# Reading a Minibinder Interface, Mutation by Mutation

Our target is a hydrogenase expression/formation protein from Mesorhizobium, or possibly one domain of it. The site we are looking at combines two helical stretches and a nearby loop, with hydrophobic side chains set among charged ones.

Here is the target sequence: MPSYLVRVLREQMRLPIVDEASIDTFLAPAADKAEHAILFFTGDPALRPEADDVAVVLPELLRAFPGRVRGAIVLRAAEDKLKPRFNVVVMPSLVVTRGAQPLGVIGKIRDWSEYMEKIGNWLSADAPVMAASGGSKVEITHAGNQIAR

And here is our starting design, a 67-residue minibinder: MSEEEELRRLFRRRLRRVLFYLLKLLAARRSGASEEEVRRARERYRKEVERLDEVYEQWEERRRRRR

A model of the two together, with the target as the first chain:
């Protein structure tokens, strides 16, 4: 049973739910949509009580970057299949993307300054893209500069 | 502004209050505050979450009766 805070996000804040079938349509670039997105992987609220804490933070993160990011909740049944694509290891997590490409992951609940610093950096035009599941982000470099996180 | 849009603004304002107390709780944990101080911050945060839930349930009750 999802927590009431996740229900509030879906029902009152109108955050879309995405799964394997709909996520690429959600992430697809469009002239009238923000290029970046934040995907919320909740986990099981009974096993991951921090999911409610992240649900409290997410609406204000979206307001902190007005017009620059879209938010969505990942359907719980789809999480296991989508985790490798977005390098999600722990729950809950927020994934920041540019189009369909993941830029970074913030696992568990963090201080506000950490969210603002990391997300602000990832929204920069030159933020490097994360490797897909199983790849080492450190080992997947081109012979150029890489910003370690 | 529509009734639905006003409700979303209300919930957003209530969530910001909840967020304020969550951030105070997290700051207390980070700073190594006393066990009692952390406990009080947690209880305040949980109380604000409970108040938001009560508002949400009252809204759901009214919506079902009007529909």
């Amino acid at each position: 049973m999802p927590s009431y805070l996740v229900r509030v996000l879906r029902e009152q804040m109108r955050l879309p739910i995405v799964d394997e079938a709909s996520i690429d349509t959600f992430l697809a670039p469009a002239a009238d949509k923000a290029e970046h997105a934040i995907l919320f992987f909740t986990g099981d609220p009974a096993l991951r009580p921090e999911a409610d804490d992240v649900a409290v933070v997410l609406p204000e993160l979206l307001r902190a970057f007005p017009g620059r990011v879209r938010g969505a909740i990942v359907l719980r049944a789809a999480e296991d299949k989508l985790k490798p694509r977005f390098n999600v290891v722990v729950m809950p997590s927020l994934v920041v993307t540019r189009g369909a490409q993941p830029l970074g992951v913030i696992g568990k609940i963090r201080d506000w300054s950490e969210y603002m610093e990391k997300i602000g950096n990832w929204l920069s035009a030159d933020a490097p893209v994360m490797a897909a599941s199983g790849g080492s982000k450190v080992e997947i470099t081109h012979a150029g500069n890489q910003i370690a996180r | 502004m529509s009734e639905e849009e006003e409700l979303r603004r209300l919930f957003r304002r209530r969530l910001r209050r909840v967020l304020f107390y969550l951030l105070k709780l997290l700051a207390a944990r980070r700073s190594g505050a006393s066990e009692e101080e952390v406990r009080r911050a947690r209880e305040r945060y949980r109380k604000e979450v409970e108040r938001l839930d009560e508002v949400y349930e009252q809204w759901e009750e009214r919506r079902r009766r009007r529909r």

All the structures and binding outcomes we discuss are computational estimates, and none has been measured.

Binder helix 1 runs from target Q12, across target V56, V57 and E60, to the loop carrying target I109 and D111. Binder helix 2 meets target Y4, V8, E11 and D53. We compare each variant with the parent sequence, meaning the best design so far.

## Helix 1 and the middle of the site

We begin with binder mutation F11H, whose predicted association with the target is strongly disfavored relative to the parent sequence. Binder F11, on helix 1, rests against target Q12. Histidine is smaller and more polar, but this variant cannot be placed reliably on the target, so we have no new contacts to explain the result. We keep F11.

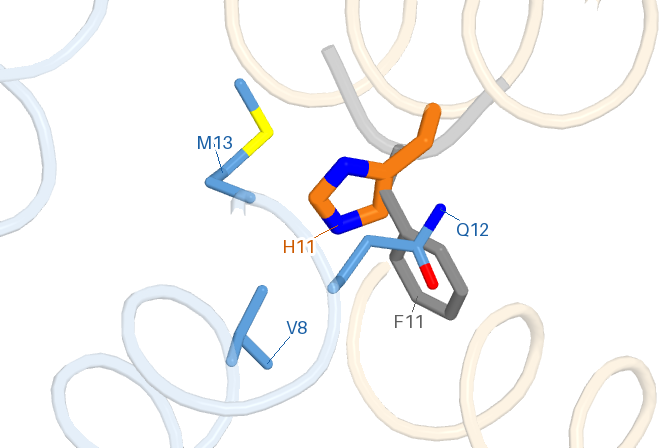
Binder mutation F11H near target V8, Q12 and M13, with the old side chain in gray, the new one in orange and target residues in blue. Only one of the repeated predictions is pictured each time, with dashes for its possible hydrogen bonds; only those that persist from model to model count as bonds in the text.

Pairing L19F with D53G likely makes the binder tighter than the parent sequence, according to the prediction. On helix 1, L19 contacts target V56, V57 and E60; phenylalanine keeps these and also reaches target W112. On helix 2, binder D53 lies against target Y4, which glycine only grazes. The added aromatic contact is a plausible explanation, though we cannot separate the mutations. Both are carried forward.

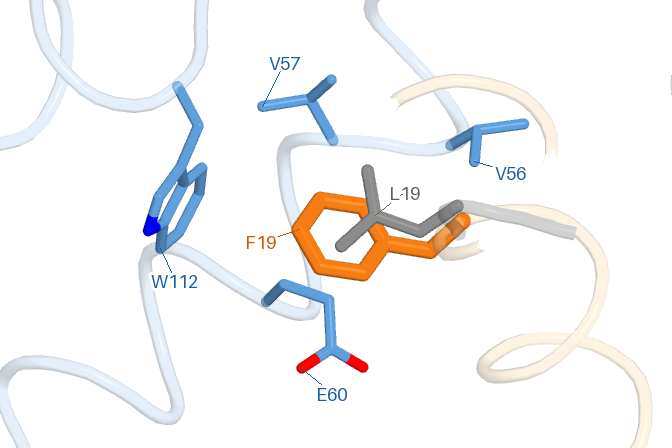
Binder mutation L19F among target V56, V57, E60 and W112.

The variant combining F19L and L26R has a much lower predicted affinity than the parent sequence. Going back to leucine gives up target W112. Farther along helix 1, arginine keeps the contact L26 has with target I109, adds target R110 and forms a salt bridge with target D111. That new charge pair apparently cannot offset the lost ring, or arginine brings a cost of its own. We take neither mutation.

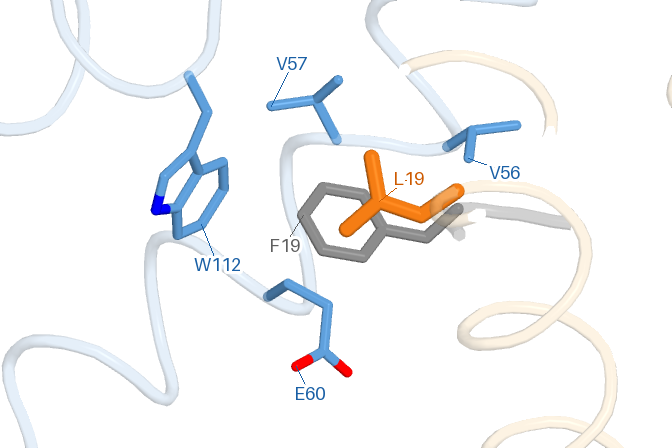
Binder mutation F19L with target V56, V57, E60 and W112.

Under F19I and R30H, computed affinity goes down sharply, and the parent sequence stays. Isoleucine, which branches close to the backbone, misses target V57 and W112. Histidine at binder position 30 still touches target D111 but lacks the arginine's salt bridge. Binder R16 also loses its bridge to target E60, so both packing and charge pairing may contribute.

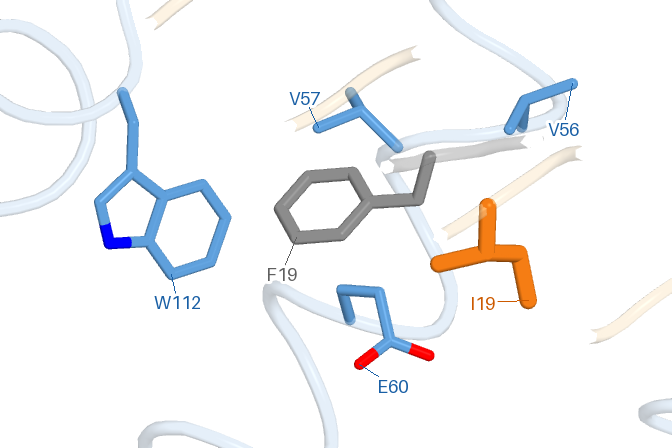
Binder mutation F19I beside target V56, V57, E60 and W112.

## Around the target's aspartates

We can label the next pair, R30S and Y45F, as strongly affinity-reducing in the prediction. Serine trades the salt bridge with target D111 for a hydrogen bond. On helix 2, Y45 leans on target D53 and hydrogen-bonds to it, whereas phenylalanine, lacking the hydroxyl, hardly reaches it. Depriving that carboxylate of a partner could be costly, although the mutations are not tested apart. Both are dropped.

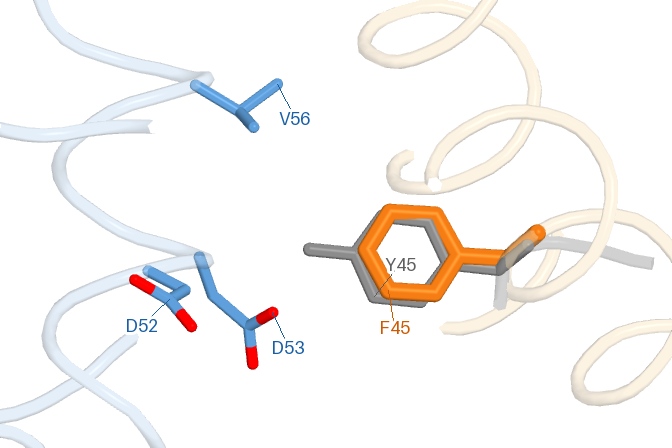
Binder mutation Y45F near target D52, D53 and V56.

Against this target, the variant with R8K and L22F is predicted to be a far worse binder than the parent sequence. Beforehand, binder R8 sits near the similarly charged target R14, and binder L22 fits against target D53 and V56. Afterward, there is no dependable bound arrangement to inspect. A ring may be too bulky at position 22, but that is a guess. The parent sequence stands.

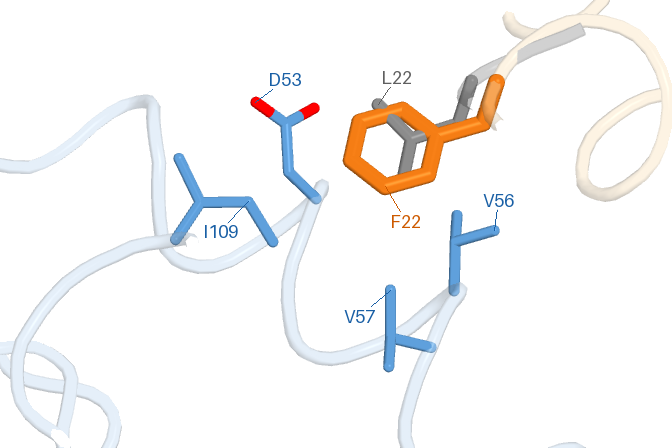
Binder mutation L22F with target D53, V56, V57 and I109.

## The target's first helix and the charged rim

Now we try F11H on the parent sequence containing F19 and G53, and its modelled association with the target is favored. Histidine retains target Q12 and adds target V8, while binder R8 gains a hydrogen bond to the backbone of target E11. A polar ring may suit this partly polar patch. Remember, though, that the same mutation fares very badly in the starting design, so its value evidently depends on the surrounding sequence. We carry H11 forward.

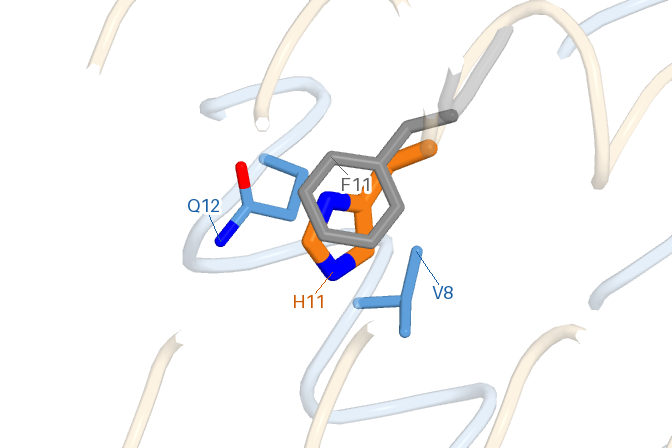
Binder mutation F11H beside target V8 and Q12.

R30A with R63Y likely leaves the binder neither tighter nor looser, as computed. Binder R30 loses its salt bridge to target D111, and binder R63, on helix 2, loses its bridge to target E11. Neither replacement makes a lasting contact, although binder R8 now rests on target R14. Perhaps these peripheral bridges add little because water competes for the charges. We keep the parent sequence.

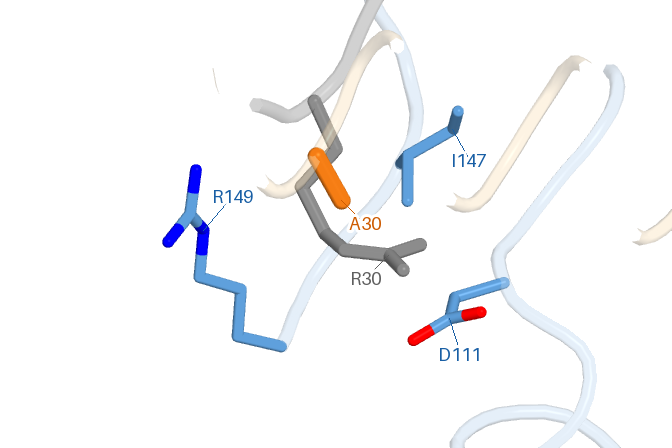
Binder mutation R30A with target D111, I147 and R149.

For the variant with F19L and R63S, predicted affinity is much lower, and we adopt neither mutation. Leucine again loses target W112, and serine loses the bridge to target E11. Binder H11 gains a hydrogen bond to target Q12, but binder R8 loses its backbone bond and binder L15 leaves target M13. Since the previous variant tolerates losing the same bridge, suspicion falls mainly on position 19.

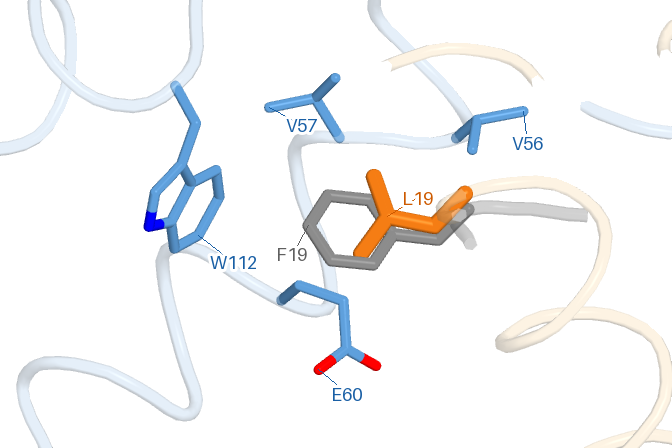
Binder mutation F19L among target V56, V57, E60 and W112.

Under R8K and E50D, modelled affinity goes down. Lysine remains near the positive charge of target R14 but lacks arginine's bond to the backbone of target E11. Binder R12 and L15 also lose contact with target M13. Position 50, on helix 2, only brushes target Y4 with either side chain, so R8K seems the likelier cause. The parent sequence is unchanged.

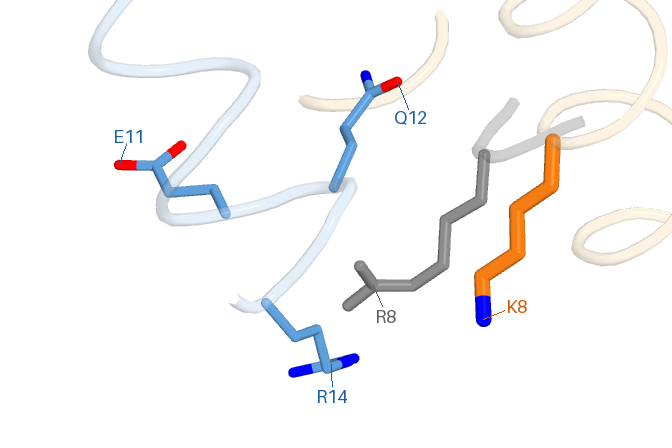
Binder mutation R8K near target E11, Q12 and R14.

Taken alone, R16Y is predicted to be affinity-reducing. Binder R16, on helix 1, forms a salt bridge with target E60 while sitting close to target R63. Tyrosine removes that like-charge pairing and still touches target E60, but gives up the bridge; binder R8 also loses its backbone bond. We can infer that the attraction here outweighs the nearby repulsion, and R16 stays.

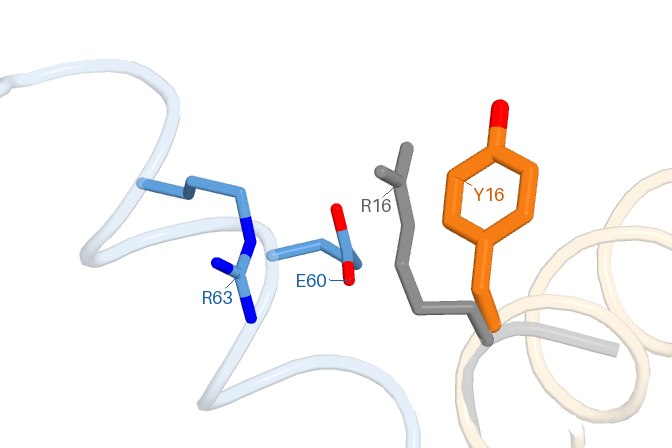
Binder mutation R16Y beside target E60 and R63.

## Along both binder helices

The variant with V18A and V49L is predicted to bind the target better than the parent sequence. On helix 1, the smaller alanine still contacts target V56. On helix 2, leucine preserves the backbone hydrogen bond that position 49 makes with target Y4. Binder F19 actually loses its contact with target V56, so the contacts do not explain the gain. Alanine and leucine both favor helices more than valine does, which might help. Both join the parent sequence.

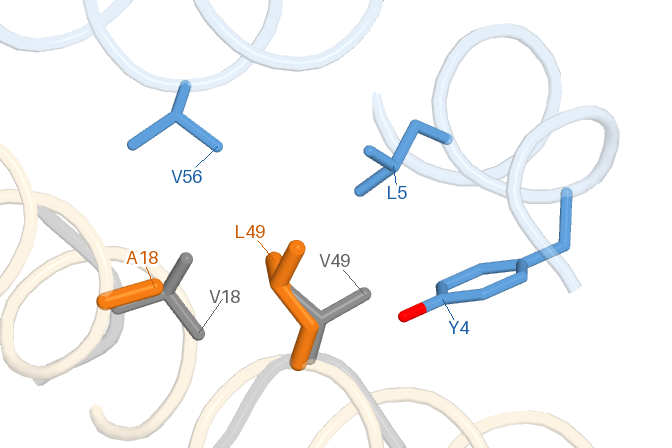
Binder mutations V49L and V18A with target Y4, L5 and V56.

For the binder carrying R8W, computed association is disfavored relative to the parent sequence. Tryptophan settles against target Q12 and removes the positive charge near target R14, but loses the bond to the backbone of target E11. Binder L15, A18 and Y56 also lose target M13, V56 and R7, respectively. This suggests that the bulky ring shifts how both helices sit. We retain R8.

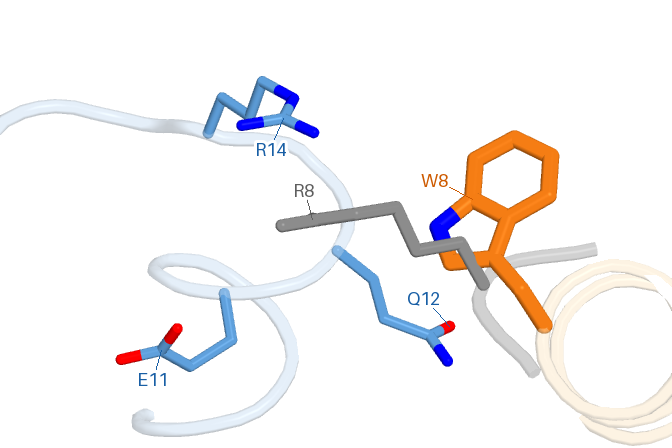
Binder mutation R8W near target E11, Q12 and R14.

R8K together with L26I is expected to make the binder looser, and we keep neither. Isoleucine holds on to target I109 and adds target D111, while binder H11 gains a hydrogen bond to target Q12. Lysine, however, again lacks the backbone bond, and binder R12 and L15 again lose target M13. That repetition points toward R8K without clearing L26I.

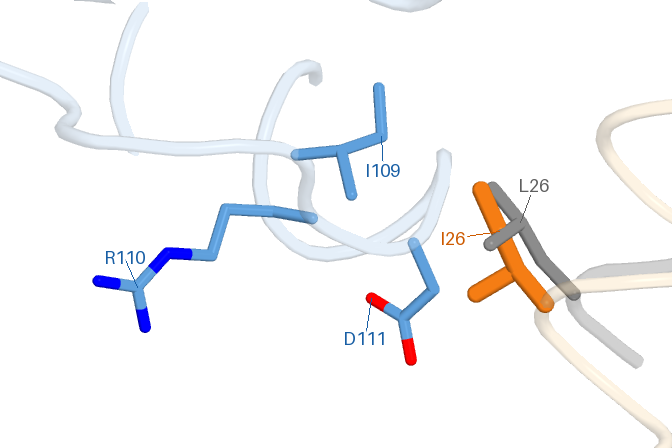
Binder mutation L26I beside target I109, R110 and D111.

The variant pairing L22G with E60D has a far lower predicted affinity. In the parent sequence, binder L22 covers target D53 and V56, and binder E60, on helix 2, forms a salt bridge with target R7. Glycine removes a packing side chain and can weaken a helix, while aspartate shortens the acid's reach. These remain possibilities, since the variant yields no trustworthy placement on the target. We discard both mutations.

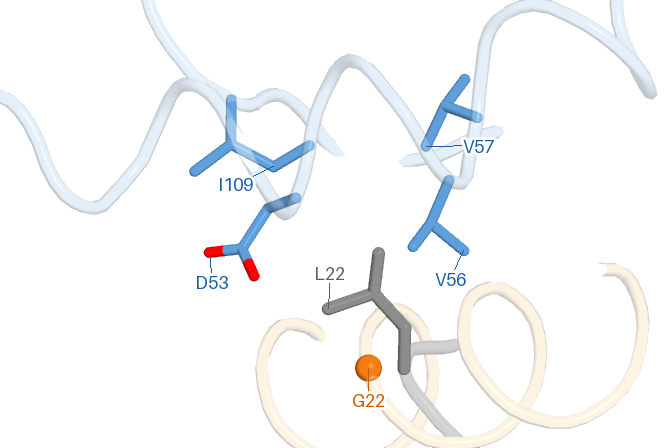
Binder mutation L22G, overlaid on the parent sequence's pose, with target D53, V56, V57 and I109.

Under W59Y, predicted affinity holds roughly steady. On helix 2, tyrosine lies against target E11 and Q12 just as tryptophan does, so either ring seems adequate. Binder R8 loses its backbone hydrogen bond here without an evident penalty, which warns us against explaining the position 8 results by that bond alone. W59 stays.

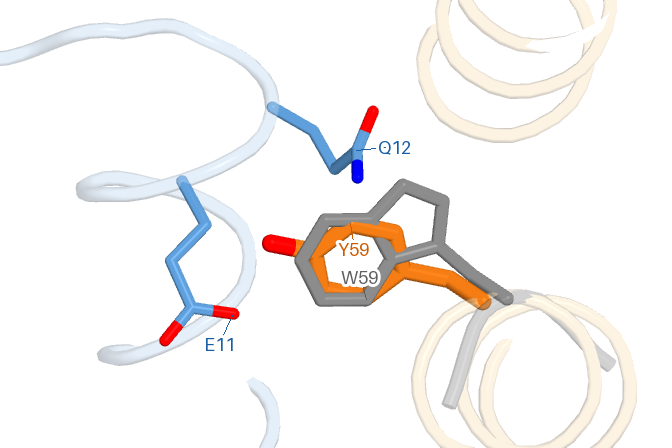
Binder mutation W59Y beside target E11 and Q12.

## The whole interface

Our best design carries F11H, V18A, L19F, V49L and D53G. It is predicted to bind far better than the starting design, and its interface is modelled with confidence.

Here is its sequence: MSEEEELRRLHRRRLRRAFFYLLKLLAARRSGASEEEVRRARERYRKELERLGEVYEQWEERRRRRR

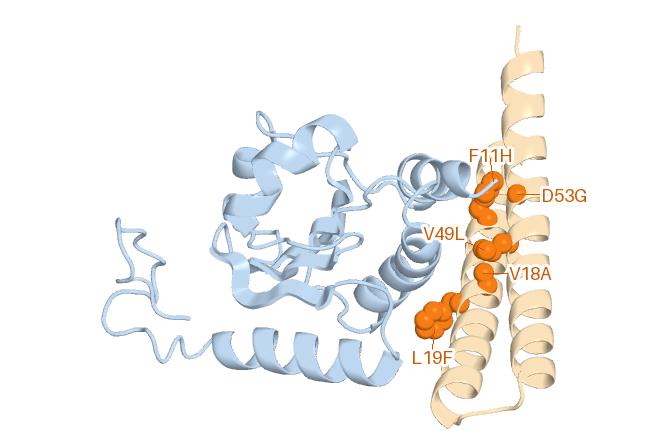
The final complex, with the target in pale blue, the binder in pale orange and side chains that differ from the start as orange spheres.

So what does this target want? The predictions favor a hydrophobic stripe along binder helix 1, formed by L15, F19, L22, L23 and L26. The clearest preference is for phenylalanine at position 19, reaching target W112, although that position always changes alongside another. Leucine or isoleucine there, and phenylalanine or glycine at position 22, accompany large predicted losses.

Around that stripe, the predictions favor specific polar partners: binder R16 facing target E60, arginine over lysine or tryptophan at binder position 8, and probably the hydroxyl of binder Y45 facing target D53. Binder H11 is favored only once F19 and G53 are present, and binder A18 and L49 are favored as a pair.

There appears to be more freedom at binder position 59, where either tested ring serves, and in the outer salt bridges from binder positions 30 and 63. The trade to avoid, on these predictions, is giving up central aromatic packing for an extra charge pair at the edge.